# Side-chain chemistry at an antibody interface with a DUF6566 protein

The site on this DUF6566 domain-containing protein posed a problem of mixed chemistry. Its strands and loops placed acidic, basic and hydrophobic side chains close together, so an antibody Fv had to cover nonpolar surface while accommodating charges of both signs. All structures and changes in binding described here were computational predictions, and none was checked by measurement.

Target: MEPKDLDMGDYQERYQDYDIEVAVEQVLTGVKAHFRVLRESAVVVDWRLVHIDSLWSTEHAAAEAGFRAARDVIDAGLAA

Starting Fv: VH: QVQLVQSGAEVKKPGASVKVSCKASGYTFSKQDFSWVRQAPGQGLEWMGVIYYTGSTNYAQKLQGRVTMTTDTSTSTAYMELRSLRSDDTAVYYCARLFLAAADVWGQGTTVTVSS VL: DIQMTQSPSSLSASVGDRVTITCRASEDVGLELSWYQQKPGKAPKLLIYAADRLHTGVPSRFSGSGSGTDFTLTISSLQPEDFATYYCQQYFNGHTFGQGTKLEIK

Predicted structure:
């Protein structure tokens, strides 16, 4: 019950003047990643599933994919 | 397991304000986002807005300027205030906890009736 | 605002039928789509998030598919408790609901 809630949003990175949050989701065949982007406490990109339709074998690999996807969105100017 | 309990039914006149509370139990606030959704009689669900754990908000465009969403972490309670009420604000008002922006836990709903 | 259009607005079906409900977004919402079930007088209940992820405790006869602008909720074999109204919601930008699909017993 409680450990699942503690896993949400535990992966964080400061990138330029943005804060990136990554959530990993254990599914039957692997791990999926979600990210969101904040600036000065405002959510500027709400939760998105990492767009590449791949499952990662480890939580660490999924989290890195989440950060990479978020950095790509930030670098593109947050154009949705 | 999380449960959301909302304040009781309200009857208001046009021009008044209403503030609905939503108390979370069975879970302590840490990083929780909440959404408010309303449903007029016989109609579908209408998103009103979201309040993020950081205190920032994003409101539906049609309600911008009339709605305020806040939280009180010391009491684990979310609030929604709707001002300048009209008869077409008559609805059931729901709070919901968000999990990856999806509403996974809902309050029981609060009926607000606006009539002259 | 992103508009969500559900089809059909209502349908009648029998216990045991396979039912498909669709949801179309006015612009690309990626995979950021959820489905809800609502029975009269009750709060909505989350069925599916992230287009195809079954929420905890939801029966496996429910499934979701789609991406971008076109999404589908499928109930593989209707049960008596499945007669309800179903809503999609995008959460890519804002959190807009579809108008609902009422599923009635035939």
């Amino acid at each position: 019950m409680e450990p699942k809630d503690l896993d949400m949003g535990d992966y964080q990175e400061r990138y330029q003047d943005y804060d990136i949050e990554v959530a990993v989701e254990q599914v039957l065949t692997g791990v999926k990643a979600h990210f969101r982007v904040l600036r000065e406490s405002a959510v500027v990109v709400d939760w998105r599933l990492v767009h590449i339709d791949s499952l990662w074998s480890t939580e660490h690999a999924a989290a890195e994919a989440g950060f990479r996807a978020a950095r790509d969105v930030i670098d593109a100017g947050l154009a949705a | 397991q999380v449960q959301l309990v909302q304040s009781g039914a309200e009857v208001k006149k046009p021009g008044a304000s209403v503030k609905v509370s939503c108390k979370a139990s069975g879970y302590t606030f840490s990083k929780q986002d909440f959404s408010w959704v309303r449903q007029a009689p016989g109609q579908g669900l209408e998103w009103m807005g979201v309040i993020y754990y950081t205190g920032s908000t994003n409101y539906a465009q049609k309600l911008q300027g009339r709605v305020t969403m806040t939280t009180d972490t010391s009491t684990s309670t979310a609030y929604m205030e709707l001002r300048s009420l009209r008869s077409d604000d008559t609805a059931v008002y729901y709070c919901a906890r968000l999990f990856l922006a999806a509403a996974d836990v809902w309050g029981q709903g609060t009926t607000v009736t606006v009539s002259s | 605002d992103i508009q969500m259009t559900q089809s059909p607005s209502s349908l009648s079906a029998s216990v045991g039928d396979r039912v498909t409900i669709t949801c179309r977004a006015s612009e690309d919402v990626g995979l950021e789509l959820s489905w809800y079930q609502q029975k009269p007088g009750k709060a909505p209940k989350l069925l599916i998030y992230a287009a195809d992820r079954l929420h905890t405790g939801v029966p496996s006869r429910f499934s979701g598919s789609g991406s971008g602008t076109d999404f589908t909720l499928t109930i593989s074999s209707l049960q008596p408790e499945d007669f309800a109204t179903y809503y999609c919601q995008q959460y890519f930008n804002g959190h807009t609901f579809g108008q609902g699909t009422k599923l009635e017993i035939k």

Numbering is sequential along each chain. Antibody residues carry VH or VL, and all others belong to the target. Each design was compared with the template, the best design up to that point.

## 1. VL Y91W

VL Tyr91, in CDR-L3, only grazed Asp46 and Trp47. With tryptophan, predicted affinity was essentially unchanged, and the template stood. The larger ring packed against Trp47, and the VL Phe92 backbone gained a hydrogen bond to Arg48, without evident benefit.

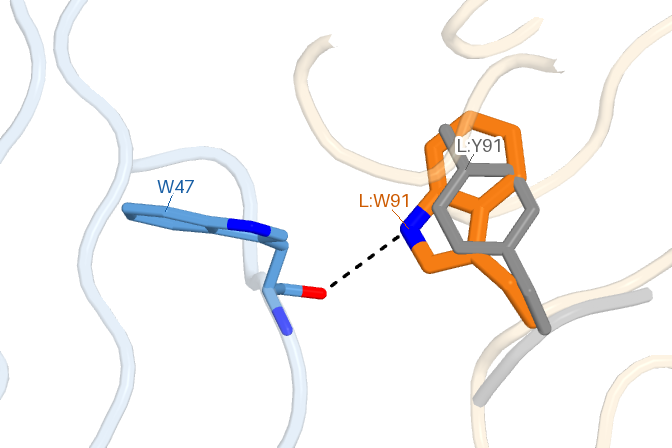
VL Y91W beside Trp47, with the old side chain gray, the new one orange and target residues blue. Here and below, any dashes link polar atoms that lie close in one sampled model; the text follows the consensus of the predictions, so the two can differ.

## 2. VH Y52E

VH Tyr52, in CDR-H2, packed against Val43 and Asp46 and hydrogen-bonded to the latter. Glutamate caused a large predicted loss and was rejected. No reliable pose emerged. The mutation probably sacrificed ring packing while bringing like charges together at Asp46.

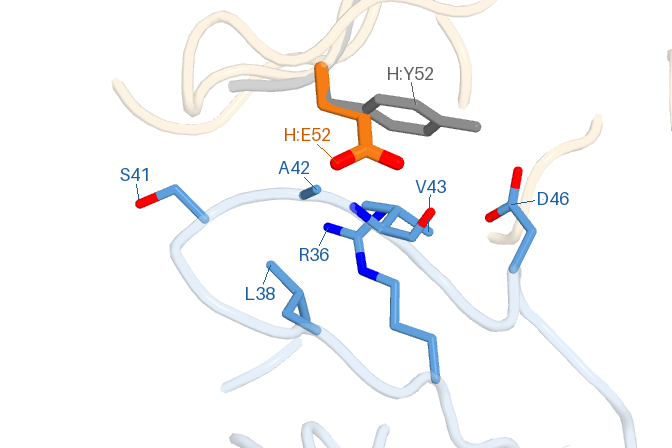
VH Y52E overlaid on the template pose near Arg36, Val43 and Asp46.

## 3. VH Y53E

The neighbouring VH Tyr53 hydrogen-bonded to Glu21 and lay against Glu21 and Arg36. Predicted affinity was far lower with glutamate, so tyrosine stayed. The binding mode became uncertain, plausibly because a carboxylate would repel Glu21 where the hydroxyl could donate a hydrogen bond.

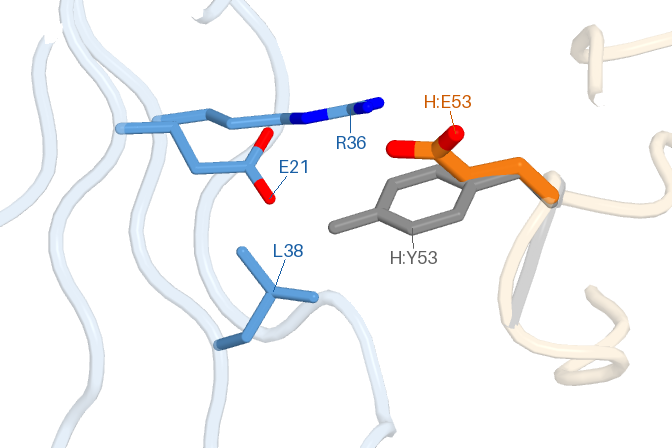
VH Y53E overlaid on the template pose near Glu21 and Arg36.

## 4. VH T54D

VH Thr54, also in CDR-H2, rested on Ser41 and hydrogen-bonded to its backbone. The modelled interface deteriorated sharply with aspartate, which was discarded. The Fv could not be placed confidently. Aspartate lacks threonine's hydroxyl and methyl groups and may have supplied neither interaction.

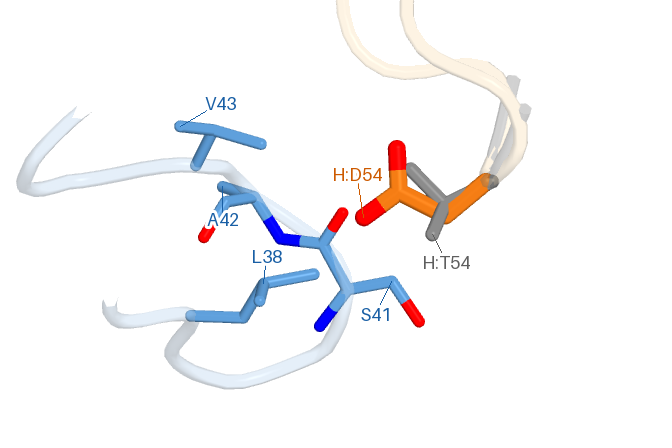
VH T54D overlaid on the template pose near Ser41, Ala42 and Val43.

## 5. VH Y52R

Arginine replaced VH Tyr52, the partner of Val43 and Asp46. A large predicted loss left the template in place. Although arginine could in principle pair with Asp46, no dependable pose formed. Both charges had now fared poorly here, suggesting that the tyrosine itself mattered.

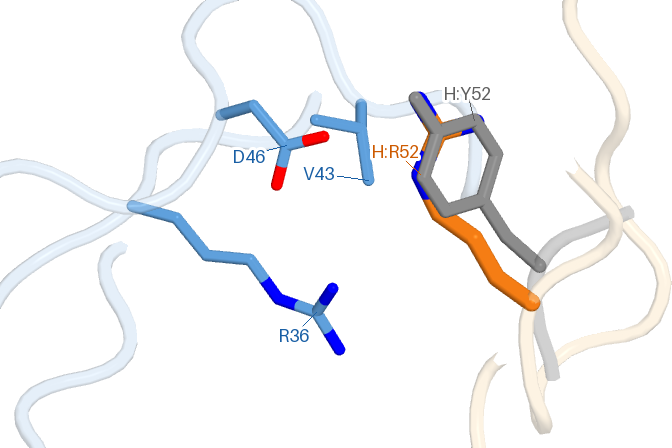
VH Y52R near Arg36, Val43 and Asp46.

## 6. VL R53I

VL Arg53, in CDR-L2, formed a salt bridge with Glu25 and packed against Val27 and Lys32. Isoleucine gave much lower predicted affinity and was not retained. The complex was poorly defined, perhaps because the mutation left Glu25 without a positive partner in this template.

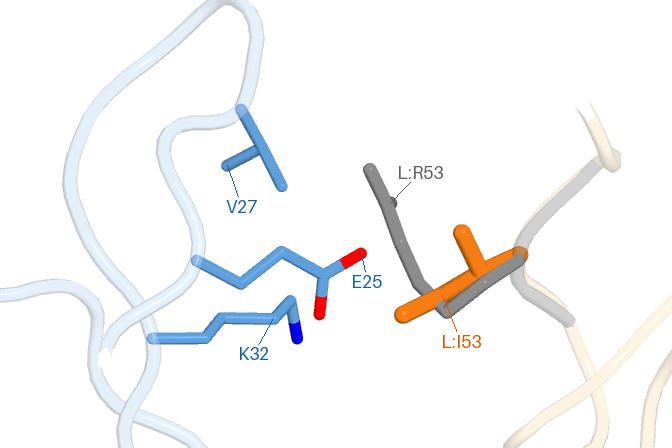
VL R53I overlaid on the template pose near Glu25, Val27 and Lys32.

## 7. VH Y27F

VH Tyr27, in CDR-H1, brushed Asp5. Removing its hydroxyl was neutral for predicted binding, and the template was kept. The phenylalanine made no persistent target contact, although VH Phe99 and VH Leu100 now reached Leu6. The position appeared peripheral.

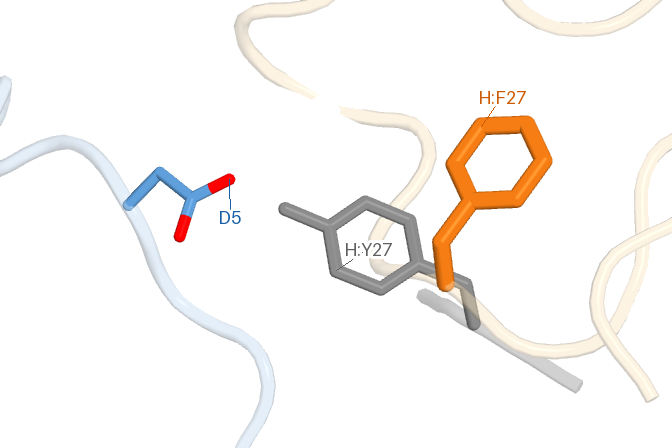
VH Y27F near Asp5.

## 8. VH F99D

VH Phe99, in CDR-H3, packed against Met8. Aspartate produced a large predicted loss and was dropped. No convincing pose remained. A negative charge was probably ill suited to a region containing Asp5, Asp7 and Glu25.

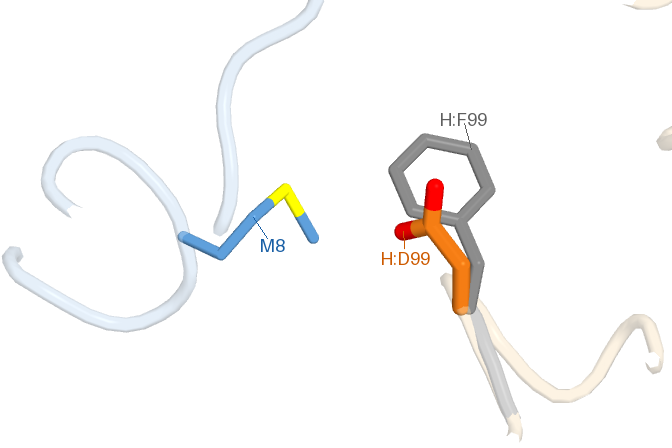
VH F99D overlaid on the template pose near Met8.

## 9. VH S56G

VH Ser56, in CDR-H2, hydrogen-bonded to the Ser41 backbone and packed against Ala42. Glycine brought a predicted gain, and this design became the template. The glycine scarcely touched Ser41, while VL Asp52 gained packing against target Ile52. The local contacts did not explain the gain, though glycine's backbone freedom may have eased the loop's fit.

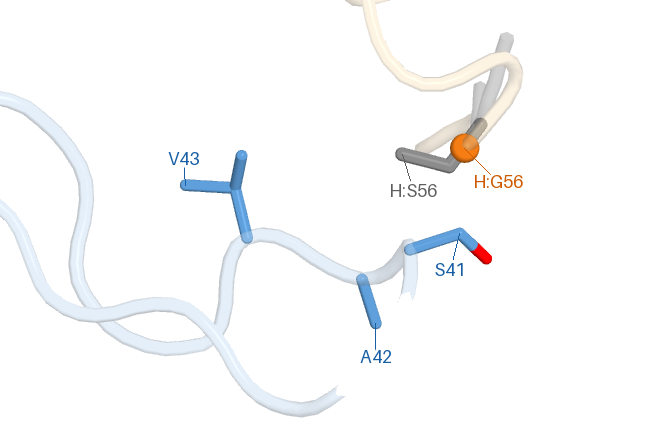
VH S56G beside Ser41, Ala42 and Val43.

## 10. VH F99R

In the new template, VH Phe99 lay against Pro3. With arginine, predicted affinity was higher, and the mutation was carried forward alongside VH S56G. VH Arg99 packed against Leu6, and the contact between VL Asp52 and target Ile52 disappeared. No salt bridge was seen here, but a general attraction to the acidic surroundings would explain why arginine and aspartate had opposite effects.

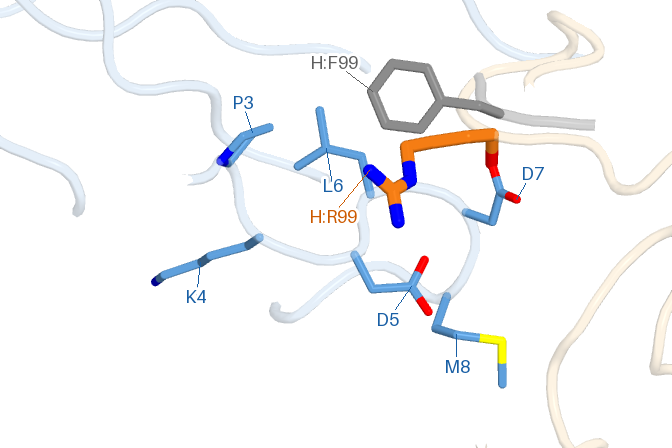
VH F99R beside the target segment from Pro3 to Met8.

## 11. VL Y49K

The framework residue VL Tyr49 packed against Glu25 and hydrogen-bonded to it. Lysine left predicted affinity about level and was not adopted. It formed a salt bridge with Glu25, while VL Leu31 lost its packing on Leu49, so the changes may have cancelled.

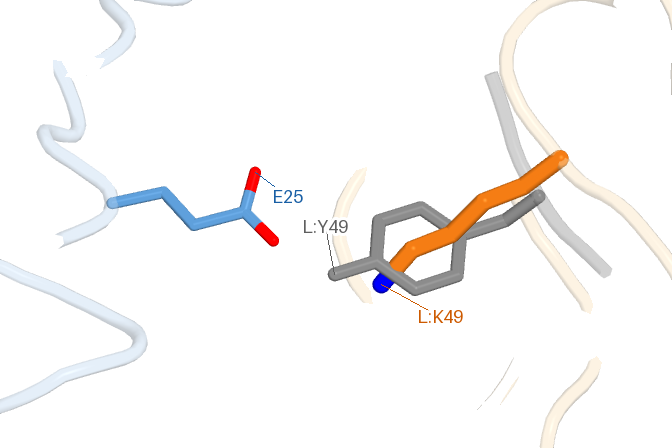
VL Y49K beside Glu25.

## 12. VL Y49F

Phenylalanine removed the hydroxyl through which VL Tyr49 bonded to Glu25. The modelled interface was about as good as before, and tyrosine remained. The ring only skimmed Glu25 and His34, and VL Arg53 regained packing on Lys32. The hydrogen bond seemed dispensable, possibly because VL Arg53 also engaged Glu25.

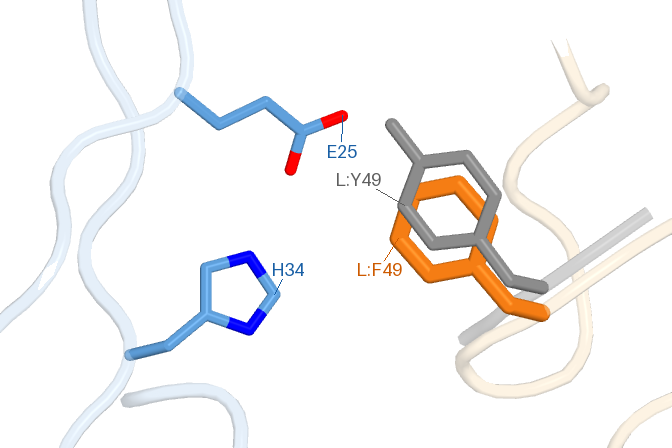
VL Y49F near Glu25 and His34.

## 13. VH Y52V

Valine was substituted for VH Tyr52, which still contacted Val43 and Asp46. Predicted affinity fell steeply, and the template was unchanged. Again the pose was unresolved. A small hydrophobe served no better than either charge, implying a need for tyrosine's ring, its hydroxyl or both.

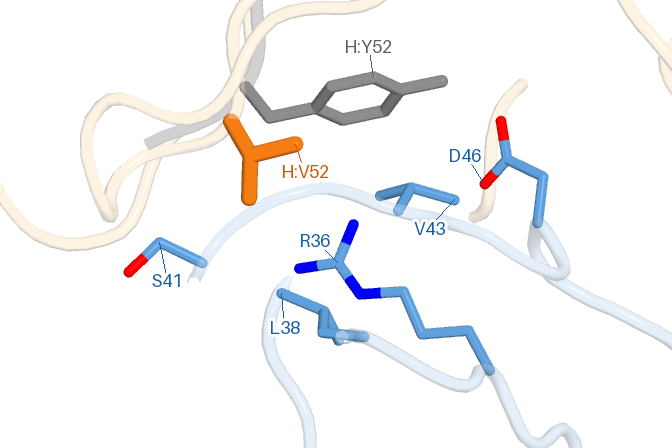
VH Y52V near Arg36, Val43 and Asp46.

## 14. VL E32P

VL Glu32, in CDR-L1, packed against Arg48 and hydrogen-bonded to the Leu49 backbone. Proline led to a large predicted loss and was set aside. No trustworthy pose was obtained. Proline has no polar side chain and restricts the backbone, and either property could have been responsible.

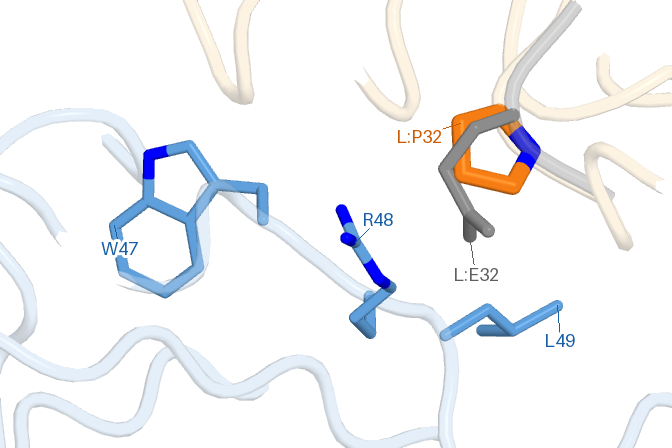
VL E32P overlaid on the template pose near Trp47, Arg48 and Leu49.

## 15. VL R53I

The mutation from design 6 was made in the template carrying VH S56G and VH F99R, where VL Arg53 paired with Glu25 and packed against Val27. The modelled interface improved, making this the new template.

The pose shifted. VL Ile53 packed against Val27 and Lys32, VH Arg99 formed a salt bridge with Glu25, and VL Leu31 lost a contact with target Ile52. VH Arg99 had apparently taken over the charge pairing, freeing VL position 53 for a hydrophobe suited to Val27 and the aliphatic stem of Lys32. That would account for the opposite result in design 6, although the templates also differed at VH position 56.

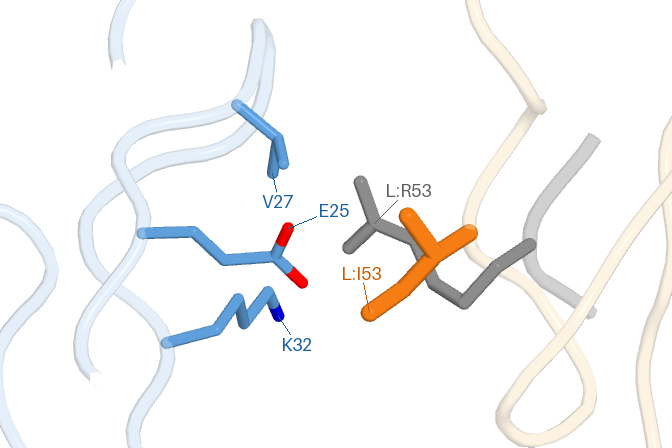
VL R53I beside Glu25, Val27 and Lys32.

## 16. VL L31I

VL Leu31, in CDR-L1, packed against Leu49. Predicted affinity was lower with isoleucine, so leucine was retained. The isomer still contacted Leu49, leaving the loss unexplained, though branching nearer the backbone may have fitted less well.

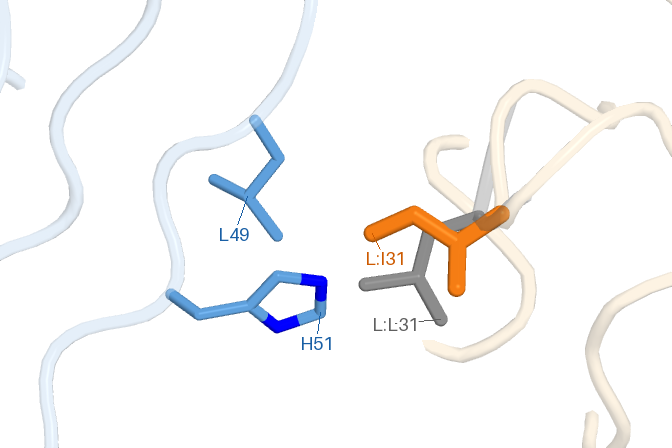
VL L31I near Leu49 and His51.

## 17. VL F92Y

VL Phe92, in CDR-L3, packed against Arg48 and hydrogen-bonded to it through its own backbone. Tyrosine gave no clear predicted gain or loss, and the template stood. It preserved both interactions and also touched Ala80, so the added hydroxyl appeared tolerated but unnecessary.

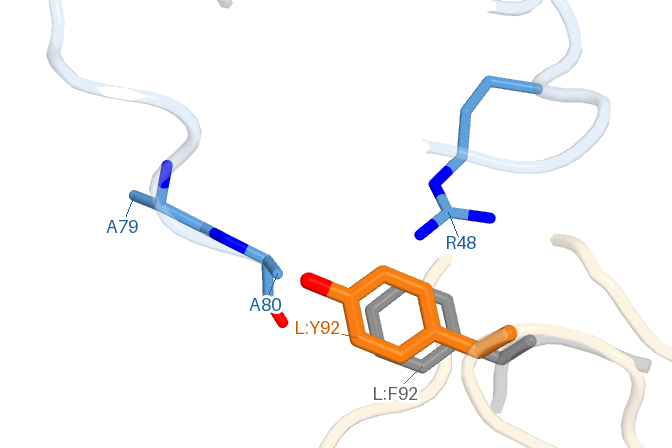
VL F92Y near Arg48, Ala79 and Ala80.

## Final design and preferences of the site

Design 15, combining VH S56G, VH F99R and VL R53I, was the best overall. Its interface was modelled with confidence, and its predicted affinity was far higher than that of the starting Fv.

Final Fv: VH: QVQLVQSGAEVKKPGASVKVSCKASGYTFSKQDFSWVRQAPGQGLEWMGVIYYTGGTNYAQKLQGRVTMTTDTSTSTAYMELRSLRSDDTAVYYCARLRLAAADVWGQGTTVTVSS VL: DIQMTQSPSSLSASVGDRVTITCRASEDVGLELSWYQQKPGKAPKLLIYAADILHTGVPSRFSGSGSGTDFTLTISSLQPEDFATYYCQQYFNGHTFGQGTKLEIK

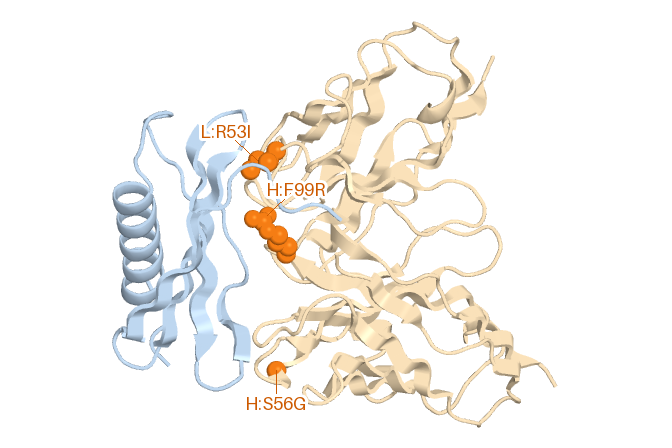
The final complex, with the target pale blue, the Fv pale orange and the mutated side chains as orange spheres.

In CDR-H2, the predictions favored VH Tyr52 against Val43 and Asp46, VH Tyr53 at Glu21, VH Thr54 at Ser41 and glycine at VH position 56. In VL, they favored Leu31 against target Leu49 and Glu32 along the Arg48–Leu49 segment, with either phenylalanine or tyrosine at position 92. VL positions 49 and 91 and VH position 27 tolerated the substitutions tried. VH Asp33 paired with Arg36, and VH Leu100 and VH Ala101 covered Trp47, but these three positions were never varied.

Glu25 appeared to need a positive partner, and the favored arrangement supplied it from VH Arg99 while VL Ile53 covered Val27 and Lys32. The predictions argued against removing VL Arg53 without such a replacement, against acidic residues at VH positions 52, 53, 54 and 99, against arginine or valine at VH position 52, and against isoleucine at VL position 31 or proline at VL position 32.